# Editing a nanobody against a sterol-binding protein

The target is a sterol-binding protein from Gammaproteobacteria.

Target sequence: MTTQELIDALIPAVDKFGGFPSSVKFKIGDASVIHVHNKEVVAEDKDASCTITMSLDTMKEIMAGETDAMSAVMEGDVEVEGDTSVAVSVQGLF

Starting nanobody, numbered sequentially along the chain: QVQLQESGGGLVQAGGSLRLSCTTSGFIFSLYSLSWFRQAPGEEREFVGAIRPYGGRTYYADSVKGRFTISRDNAKNTFYLQMNSLKTEDTAVYYCAALALFAGRLDSPDGALYWGQGTQVTVSS

Co-folded model of the target and the binder:
């Protein structure tokens, strides 16, 4: 699974959610950095109000329904840095 | 261009079986949760069941649990609904839907990004 494949799947999800007025950066696995602001989804490592970090395996477990995003944060499998109120709005993607 | 197309609907007697297929293109099938919904005339779309990616969990409405089985074949970009022990109450148009990435809720039509055109299932007594 490539960074571009993730971006292509995120674009319609972000659009349906209505976008993010505060910027969010997703760091997934070793190679994927995705910046989201409003409805723009790009593979750029730029400053964001909130950064969400997880392994690729953790992302797959959430997607499979083997865990949920909140449990993963509580267990330390998903790290949230920056403005936590922005992280709450990200739950609309989950 | 994203496409979902249902097939396999038809007329069947109560107690019989049907298998619906949903063939997809234009998105990376293995990343999406997929749901079946159904709609009888004059009713709202009703959740039937769903399957998450990566060998993930399946979910079923109580009204179909034990009778219907959902599966997916990532190699064929195809999503299936096996319907056994059909009842007249199962008569509806059946729709497949692809849900948003990370969708937390699979049982609401509002979560669907993409819809098929529907296939009619008619169960006669």
């Amino acid at each position: 699974m490539t960074t571009q494949e993730l971006i292509d799947a995120l674009i319609p999800a972000v659009d349906k959610f209505g976008g993010f007025p505060s910027s969010v950066k997703f760091k997934i696995g070793d190679a994927s950095v995705i910046h989201v602001h409003n409805k723009e989804v790009v593979a750029e490592d730029k400053d964001a109000s909130c950064t969400i970090t997880m392994s690729l395996d953790t992302m797959k477990e959430i997607m499979a329904g083997e865990t949920d995003a909140m449990s993963a944060v509580m267990e330390g499998d998903v790290e949230v840095e920056g403005d936590t109120s922005v992280a709450v709005s990200v739950q609309g993607l989950f | 261009q994203v496409q979902l197309q249902e097939s396999g609907g038809g007329l069947v007697q109560a107690g019989g079986s049907l298998r619906l297929s949903c063939t997809t293109s234009g998105f990376i099938f293995s990343l999406y949760s997929l749901s079946w919904f159904r709609q009888a005339p004059g009713e709202e779309r009703e959740f039937v069941g769903a399957i998450r990616p990566y060998g993930g969990r399946t979910y079923y409405a109580d009204s179909v649990k034990g009778r219907f089985t959902i599966s997916r074949d990532n190699a064929k970009n195809t999503f299936y609904l096996q319907m056994n022990s059909l009842k007249t109450e199962d008569t509806a148009v059946y729709y497949c839907a692809a849900l948003a990435l990370f969708a937390g809720r699979l049982d609401s039509p509002d979560g669907a990004l993409y819809w098929g055109q529907g296939t009619q299932v008619t169960v006669s007594s």

All structures and outcomes described here are computed predictions, and none has been checked by experiment.

## Tyr32 to Ile, Gly56 to Met, Leu101 to Ile and Gly111 to Trp

The first design combines Tyr32 to Ile, Gly56 to Met, Leu101 to Ile and Gly111 to Trp, and computed binding goes down. In the nanobody's binding loops, Ile32 (CDR1) and Met56 (CDR2) lose the glancing contacts of their predecessors. In CDR3, Ile101 keeps the same partners as leucine, while Trp111 reaches target Phe17, Gly92 and Phe94.

Although some packing is gained, binder Arg52 no longer rests on target Met63, and binder Arg57 loses its backbone hydrogen bond with target Ala64. These losses may outweigh the gains, but no single edit can be blamed. The starting design is kept.

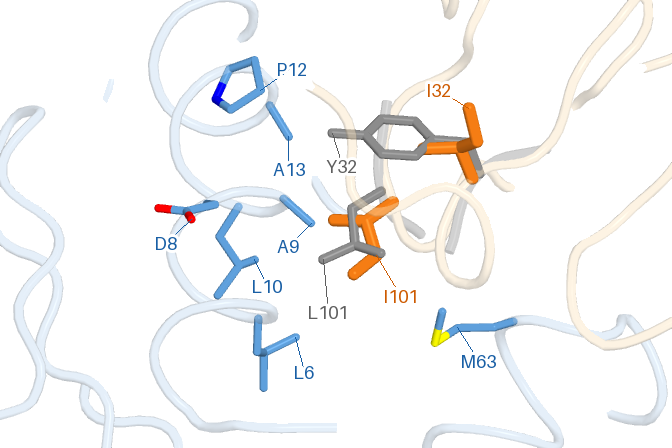
Leu101 to Ile and Tyr32 to Ile, with old side chains in gray, new ones in orange, and target residues including Ala9, Leu10 and Met63 in blue. In every panel, a dashed line is a polar contact in that particular model; the discussion ignores those that don't recur across predictions.

## Ala112 to Glu

Changing Ala112 to Glu in CDR3 is predicted to be highly damaging. The alanine's backbone forms a hydrogen bond with target Lys16, whereas glutamate only grazes that lysine. Binder Phe102 also loses its packing against target Met59 and Met63. An acid near a lysine might seem attractive, but the larger, charged side chain appears to disturb how the loop sits. The edit is dropped.

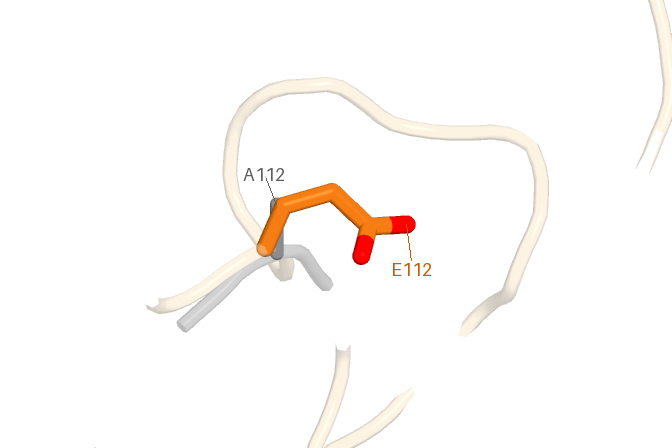
Ala112 to Glu, with no target residue near enough to be drawn.

## Arg52 to Ile

With Arg52 to Ile in CDR2, predicted binding is greatly reduced. Arginine lies against target Met63 and Ala64 and donates a hydrogen bond to the Met63 backbone. The variant cannot be placed reliably on the target, so its contacts are unknown. Isoleucine's side chain cannot form hydrogen bonds, which suggests that a polar group matters here. The starting design remains the best design so far.

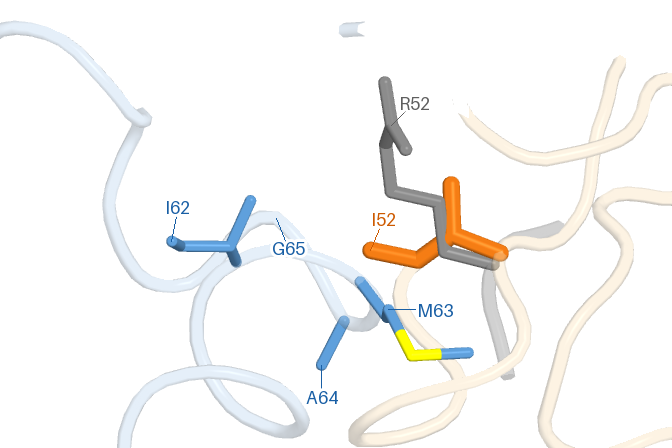
Arg52 to Ile, with the variant overlaid on the earlier pose beside target Ile62, Met63, Ala64 and Gly65.

## Pro53 to Ile, Gly56 to Thr, Ala112 to Val and Tyr114 to Leu

When Pro53 to Ile, Gly56 to Thr, Ala112 to Val and Tyr114 to Leu are made together, the modelled interface deteriorates sharply. Beforehand, binder Pro53 sits on target Met63 and the backbone of binder Ala112 bonds to target Lys16. Binder Gly56 and Tyr114 merely brush target Ala64 and Pro12, respectively.

No dependable binding arrangement emerges afterward. Three of the new residues branch close to the backbone and could reshape CDR2 and CDR3, but their effects cannot be separated. None of the edits is kept.

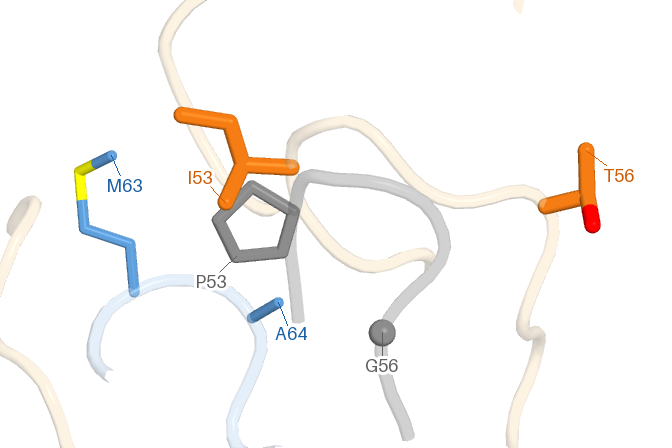
Pro53 to Ile and Gly56 to Thr near target Met63 and Ala64.

## Gly104 to Phe

The design carrying Gly104 to Phe in CDR3 is expected to be a weaker binder. Glycine lightly touches target Phe94, and the new ring finds no stable partner. The contacts do not fully explain the decline, although a bulky side chain may be hard to accommodate in this part of the loop. The edit is set aside.

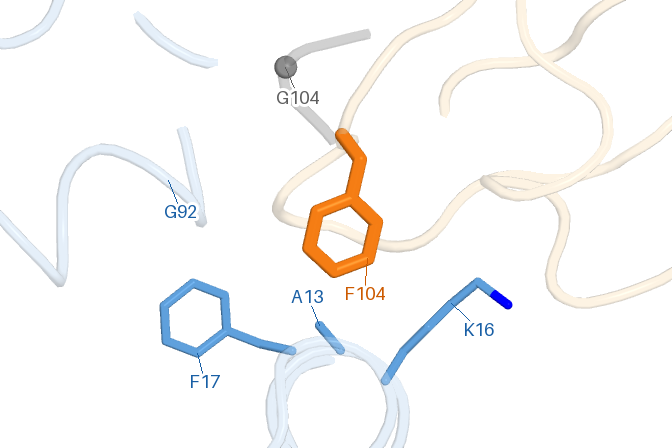
Gly104 to Phe, with the old binder overlaid on the new pose near target Ala13, Lys16, Phe17 and Gly92.

## Leu101 to Ile

On its own, Leu101 to Ile is predicted to be advantageous. Both versions of this CDR3 residue nestle against target Ala9, Leu10 and Met63, so no new partner accounts for the gain. Isoleucine has the same size and hydrophobic character but branches nearer the backbone, which may fit this nonpolar patch better.

The same edit was part of the first design, showing that an unfavorable combination can conceal a useful change. Ile101 is carried forward in the best design so far.

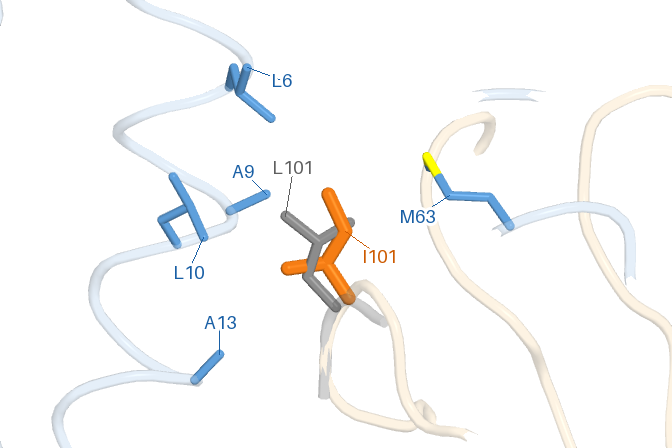
Leu101 to Ile among target Leu6, Ala9, Leu10, Ala13 and Met63.

## Arg57 to Asn

After Arg57 to Asn in CDR2, predicted binding is essentially unchanged. Either residue makes a backbone-to-backbone hydrogen bond with target Ala64 and also bonds to the backbone of target Gly65. Arginine's length and charge therefore seem unnecessary for these interactions. With no clear gain, Arg57 stays.

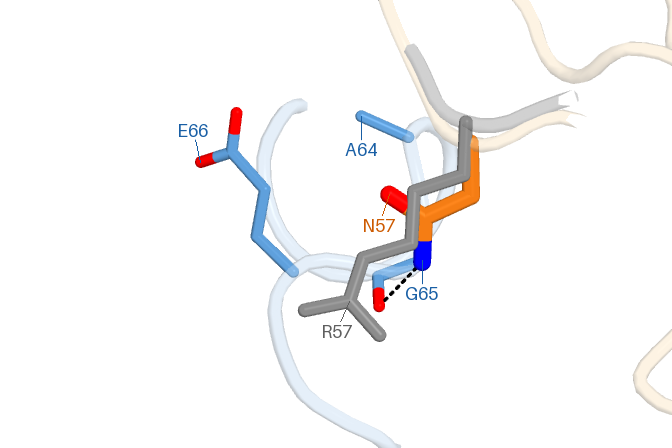
Arg57 to Asn beside target Ala64, Gly65 and Glu66.

## Ile28 to Gly, Leu31 to His, Gly111 to Gln and Leu113 to Ala

This design introduces Ile28 to Gly, Leu31 to His, Gly111 to Gln and Leu113 to Ala, and computed binding goes down steeply. In CDR1, Gly28 gives up the contact with target Glu5. Binder His31 still touches target Met1 and gains a hydrogen bond to Glu5, but leaves Met63.

In CDR3, Gln111 has no lasting contact, Ala113 retains target Pro12 but not Lys16, and Phe102 loses its contact with target Leu10. One added hydrogen bond probably cannot repay so much lost packing, though each edit's share is unknown. All are discarded.

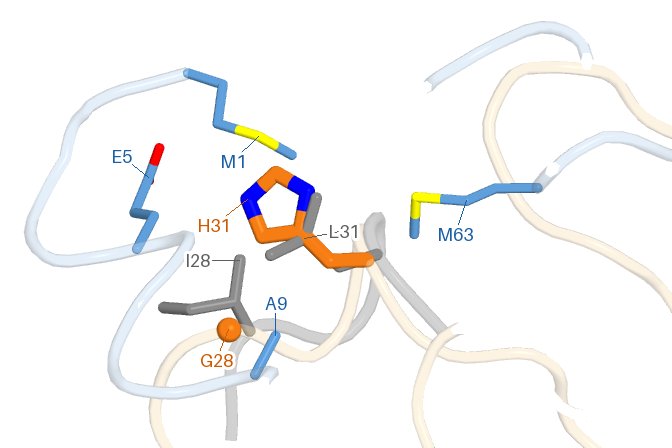
Leu31 to His and Ile28 to Gly with target Met1, Glu5, Ala9 and Met63.

## Tyr54 to Phe

The CDR2 edit Tyr54 to Phe is predicted to be tolerated, with little effect either way. Both rings lie against target Lys60 and Met63. The aromatic surface thus appears to supply the contact, while tyrosine's hydroxyl adds little. The best design so far stays as it is.

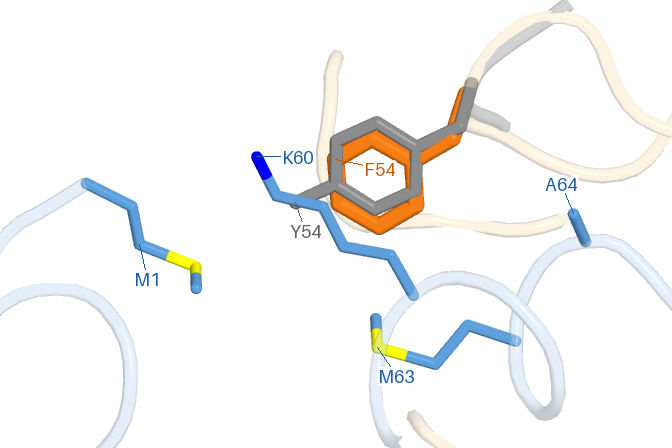
Tyr54 to Phe near target Met1, Lys60, Met63 and Ala64.

## Pro53 to Trp, Gly56 to Glu, Phe102 to Ile and Asp110 to Tyr

Combining Pro53 to Trp, Gly56 to Glu, Phe102 to Ile and Asp110 to Tyr is expected to give a much weaker binder. Before the edits, binder Phe102 fits among target Leu10, Met59, Met63 and Phe94. Binder Pro53 also meets target Met63, binder Gly56 skims target Ala64, and the backbone of binder Asp110 bonds to target Lys16.

The variant's position is too uncertain to assign contacts. Removing the ring from a hydrophobic cluster and crowding CDR2 are both plausible causes. The design is not retained.

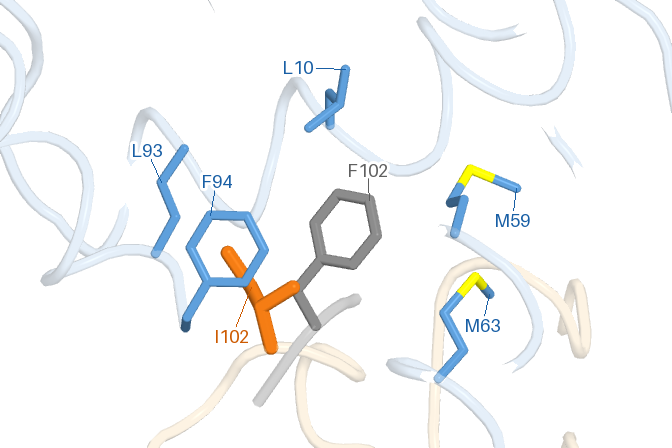
Phe102 to Ile, with the variant superimposed on the earlier pose among target Leu10, Met59, Met63 and Phe94.

## Ile28 to Arg, Arg52 to Ile, Pro53 to Val and Phe102 to Trp

Together, Ile28 to Arg, Arg52 to Ile, Pro53 to Val and Phe102 to Trp are predicted to be severely damaging. They replace a binder residue that touches target Glu5 and three that surround target Met63, and no trustworthy model of the complex results. Arg52 to Ile is very unfavorable even alone, so this outcome says little about the other edits, including whether tryptophan could fit at binder position 102. None goes forward.

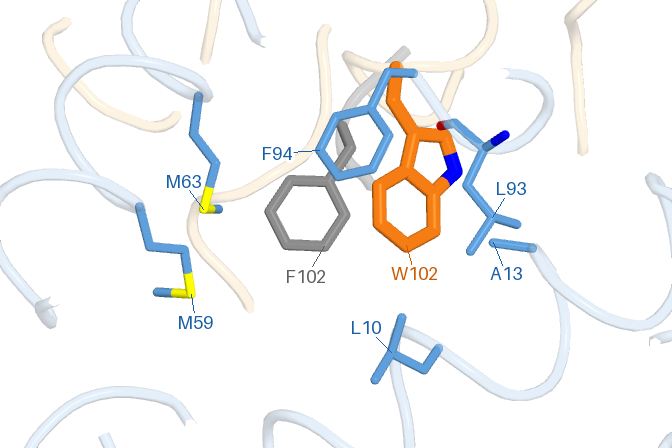
Phe102 to Trp, with the variant placed on the earlier pose near target Leu10, Ala13, Met59, Met63 and Phe94.

## Arg52 to Ser, Ile101 to Val, Phe102 to Tyr and Asp110 to Glu

With Arg52 to Ser, Ile101 to Val, Phe102 to Tyr and Asp110 to Glu, the modelled interface deteriorates greatly. Binder Arg52, Ile101 and Phe102 all contact target Met63 beforehand, while binder Asp110 bonds through its backbone to target Lys16. The replacements yield no reliable placement.

Valine offers less nonpolar surface, tyrosine brings a hydroxyl to a hydrophobic site, and serine has far less reach than arginine. Any of these could contribute, but none is tested alone. The set is rejected.

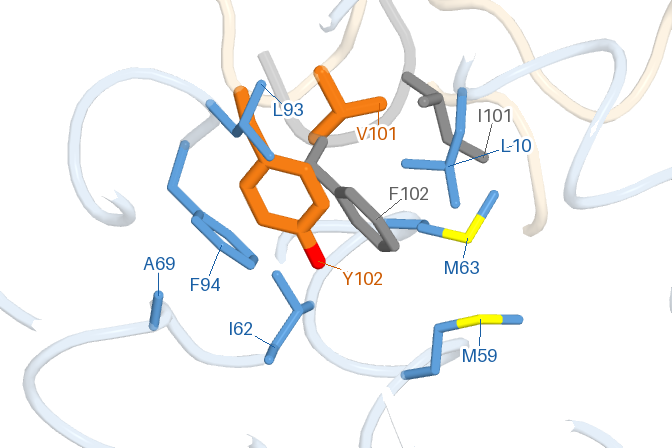
Phe102 to Tyr and Ile101 to Val, overlaid on the earlier pose with target residues including Leu10, Met59, Met63 and Phe94.

## Leu113 to Val

Shortening Leu113 to Val in CDR3 makes computed binding go up. Valine preserves the packing against target Pro12 and Lys16, and neighboring binder Tyr114 now settles onto Pro12 as well. The smaller side chain may let this end of the loop sit more snugly on the target helix. The gain comes despite the loss of the backbone hydrogen bond between binder Arg57 and target Ala64. Val113 joins Ile101 in the best design so far.

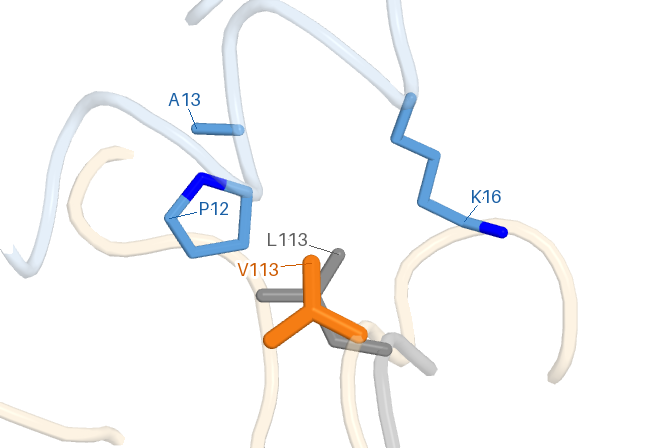
Leu113 to Val beside target Pro12, Ala13 and Lys16.

## Gly104 to Ser

Changing Gly104 to Ser leaves predicted binding about the same. Where glycine only grazes target Phe94, serine forms a hydrogen bond to its backbone. A small polar residue seems easier to accommodate here than phenylalanine, but the new bond may only repay the cost of displacing water. The edit is not adopted from this design.

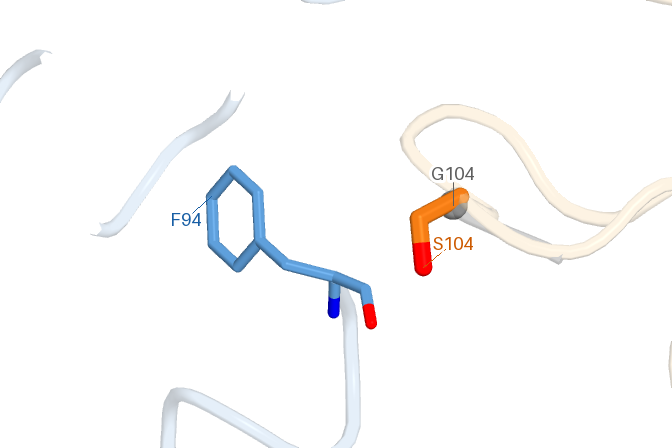
Gly104 to Ser next to target Phe94.

## Pro53 to Ala

With Pro53 to Ala in CDR2, predicted binding is reduced. Proline presses against target Met63, which alanine hardly reaches, and binder Arg52 loses its hydrogen bond to the Met63 backbone. The proline ring probably both supplies packing and holds the loop in a shape that positions its neighbor. Pro53 is retained.

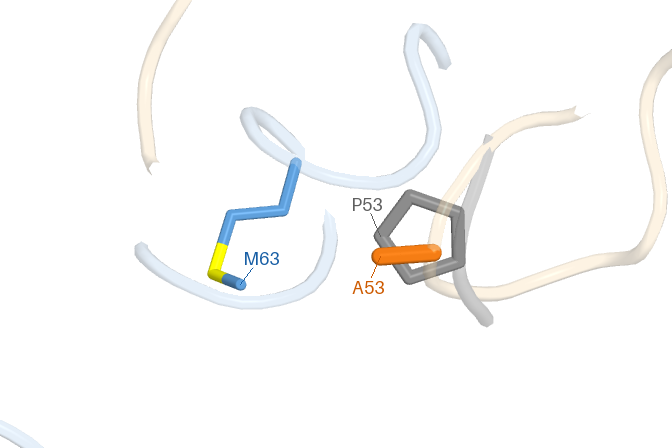
Pro53 to Ala beside target Met63.

## Ile28 to Thr, Arg52 to Thr, Tyr54 to Phe and Gly104 to Ser

When Ile28 to Thr, Arg52 to Thr, Tyr54 to Phe and Gly104 to Ser are combined, the modelled interface improves. Binder Thr28 maintains contact with target Glu5, which binder Leu31 now also touches. Binder Thr52 rests on target Ala64 and bonds to its backbone, replacing arginine's bond to target Met63. Threonine branches like isoleucine but carries a hydroxyl, supporting the inference that this position needs a well-placed hydrogen bond more than a charge.

Binder Phe54 stays against target Lys60 and Met63, and binder Ser104 bonds to the backbone of target Phe94, while binder Val113 loses contact with target Lys16. The edits at 54 and 104 are roughly neutral alone, which points toward the threonines or a joint effect without isolating either. All four edits are kept.

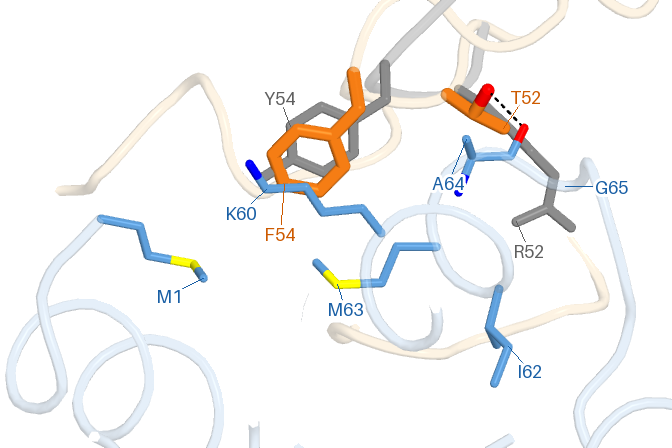
Arg52 to Thr and Tyr54 to Phe with target residues including Lys60, Met63, Ala64 and Gly65.

## The resulting nanobody

The best design overall carries Ile28 to Thr, Arg52 to Thr, Tyr54 to Phe, Leu101 to Ile, Gly104 to Ser and Leu113 to Val. It is expected to be a much stronger binder than the starting nanobody, and its interface is modelled with confidence.

Final sequence: QVQLQESGGGLVQAGGSLRLSCTTSGFTFSLYSLSWFRQAPGEEREFVGAITPFGGRTYYADSVKGRFTISRDNAKNTFYLQMNSLKTEDTAVYYCAALAIFASRLDSPDGAVYWGQGTQVTVSS

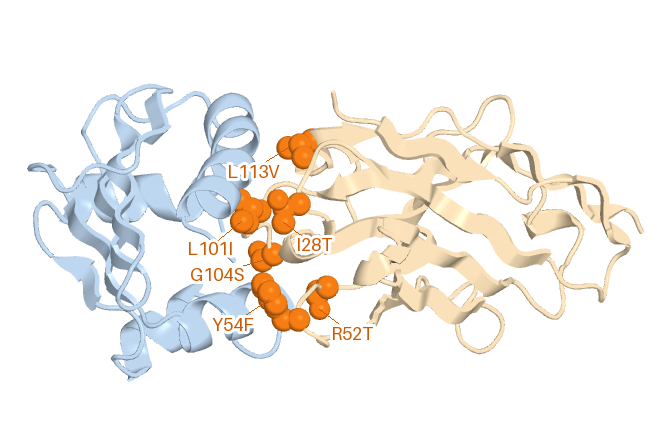
The whole final complex, with the target in pale blue, the binder in pale orange and side chains that differ from the start as orange spheres.

## What this target wants from a binder

The predictions favor close hydrophobic packing around target Met63, supplied by binder Leu31, Pro53, Phe54, Ile101 and Phe102. Isoleucine is preferred to leucine at 101 and proline to alanine at 53, while either tyrosine or phenylalanine serves at 54. Leu31 and Phe102 appear worth preserving, although they are only ever changed alongside other residues.

Around this core, the models favor hydrogen bonds involving backbone atoms. Binder position 52 suits threonine or arginine, which can bond to the target backbone at Ala64 or Met63. The backbones of binder Asp110 and Ala112 engage target Lys16, and a compact valine at binder position 113 shares target Pro12 with binder Tyr114. Other binder positions are more permissive: 104 accepts glycine or serine, and 57 tolerates asparagine in an earlier design, although Arg57 forms a salt bridge with target Glu66 in the final model.

The predictions argue against isoleucine at binder position 52, alanine at 53, phenylalanine at 104 and glutamate at 112. On the whole, they favor refining the fit of existing contacts over adding bulk or charge in search of new ones.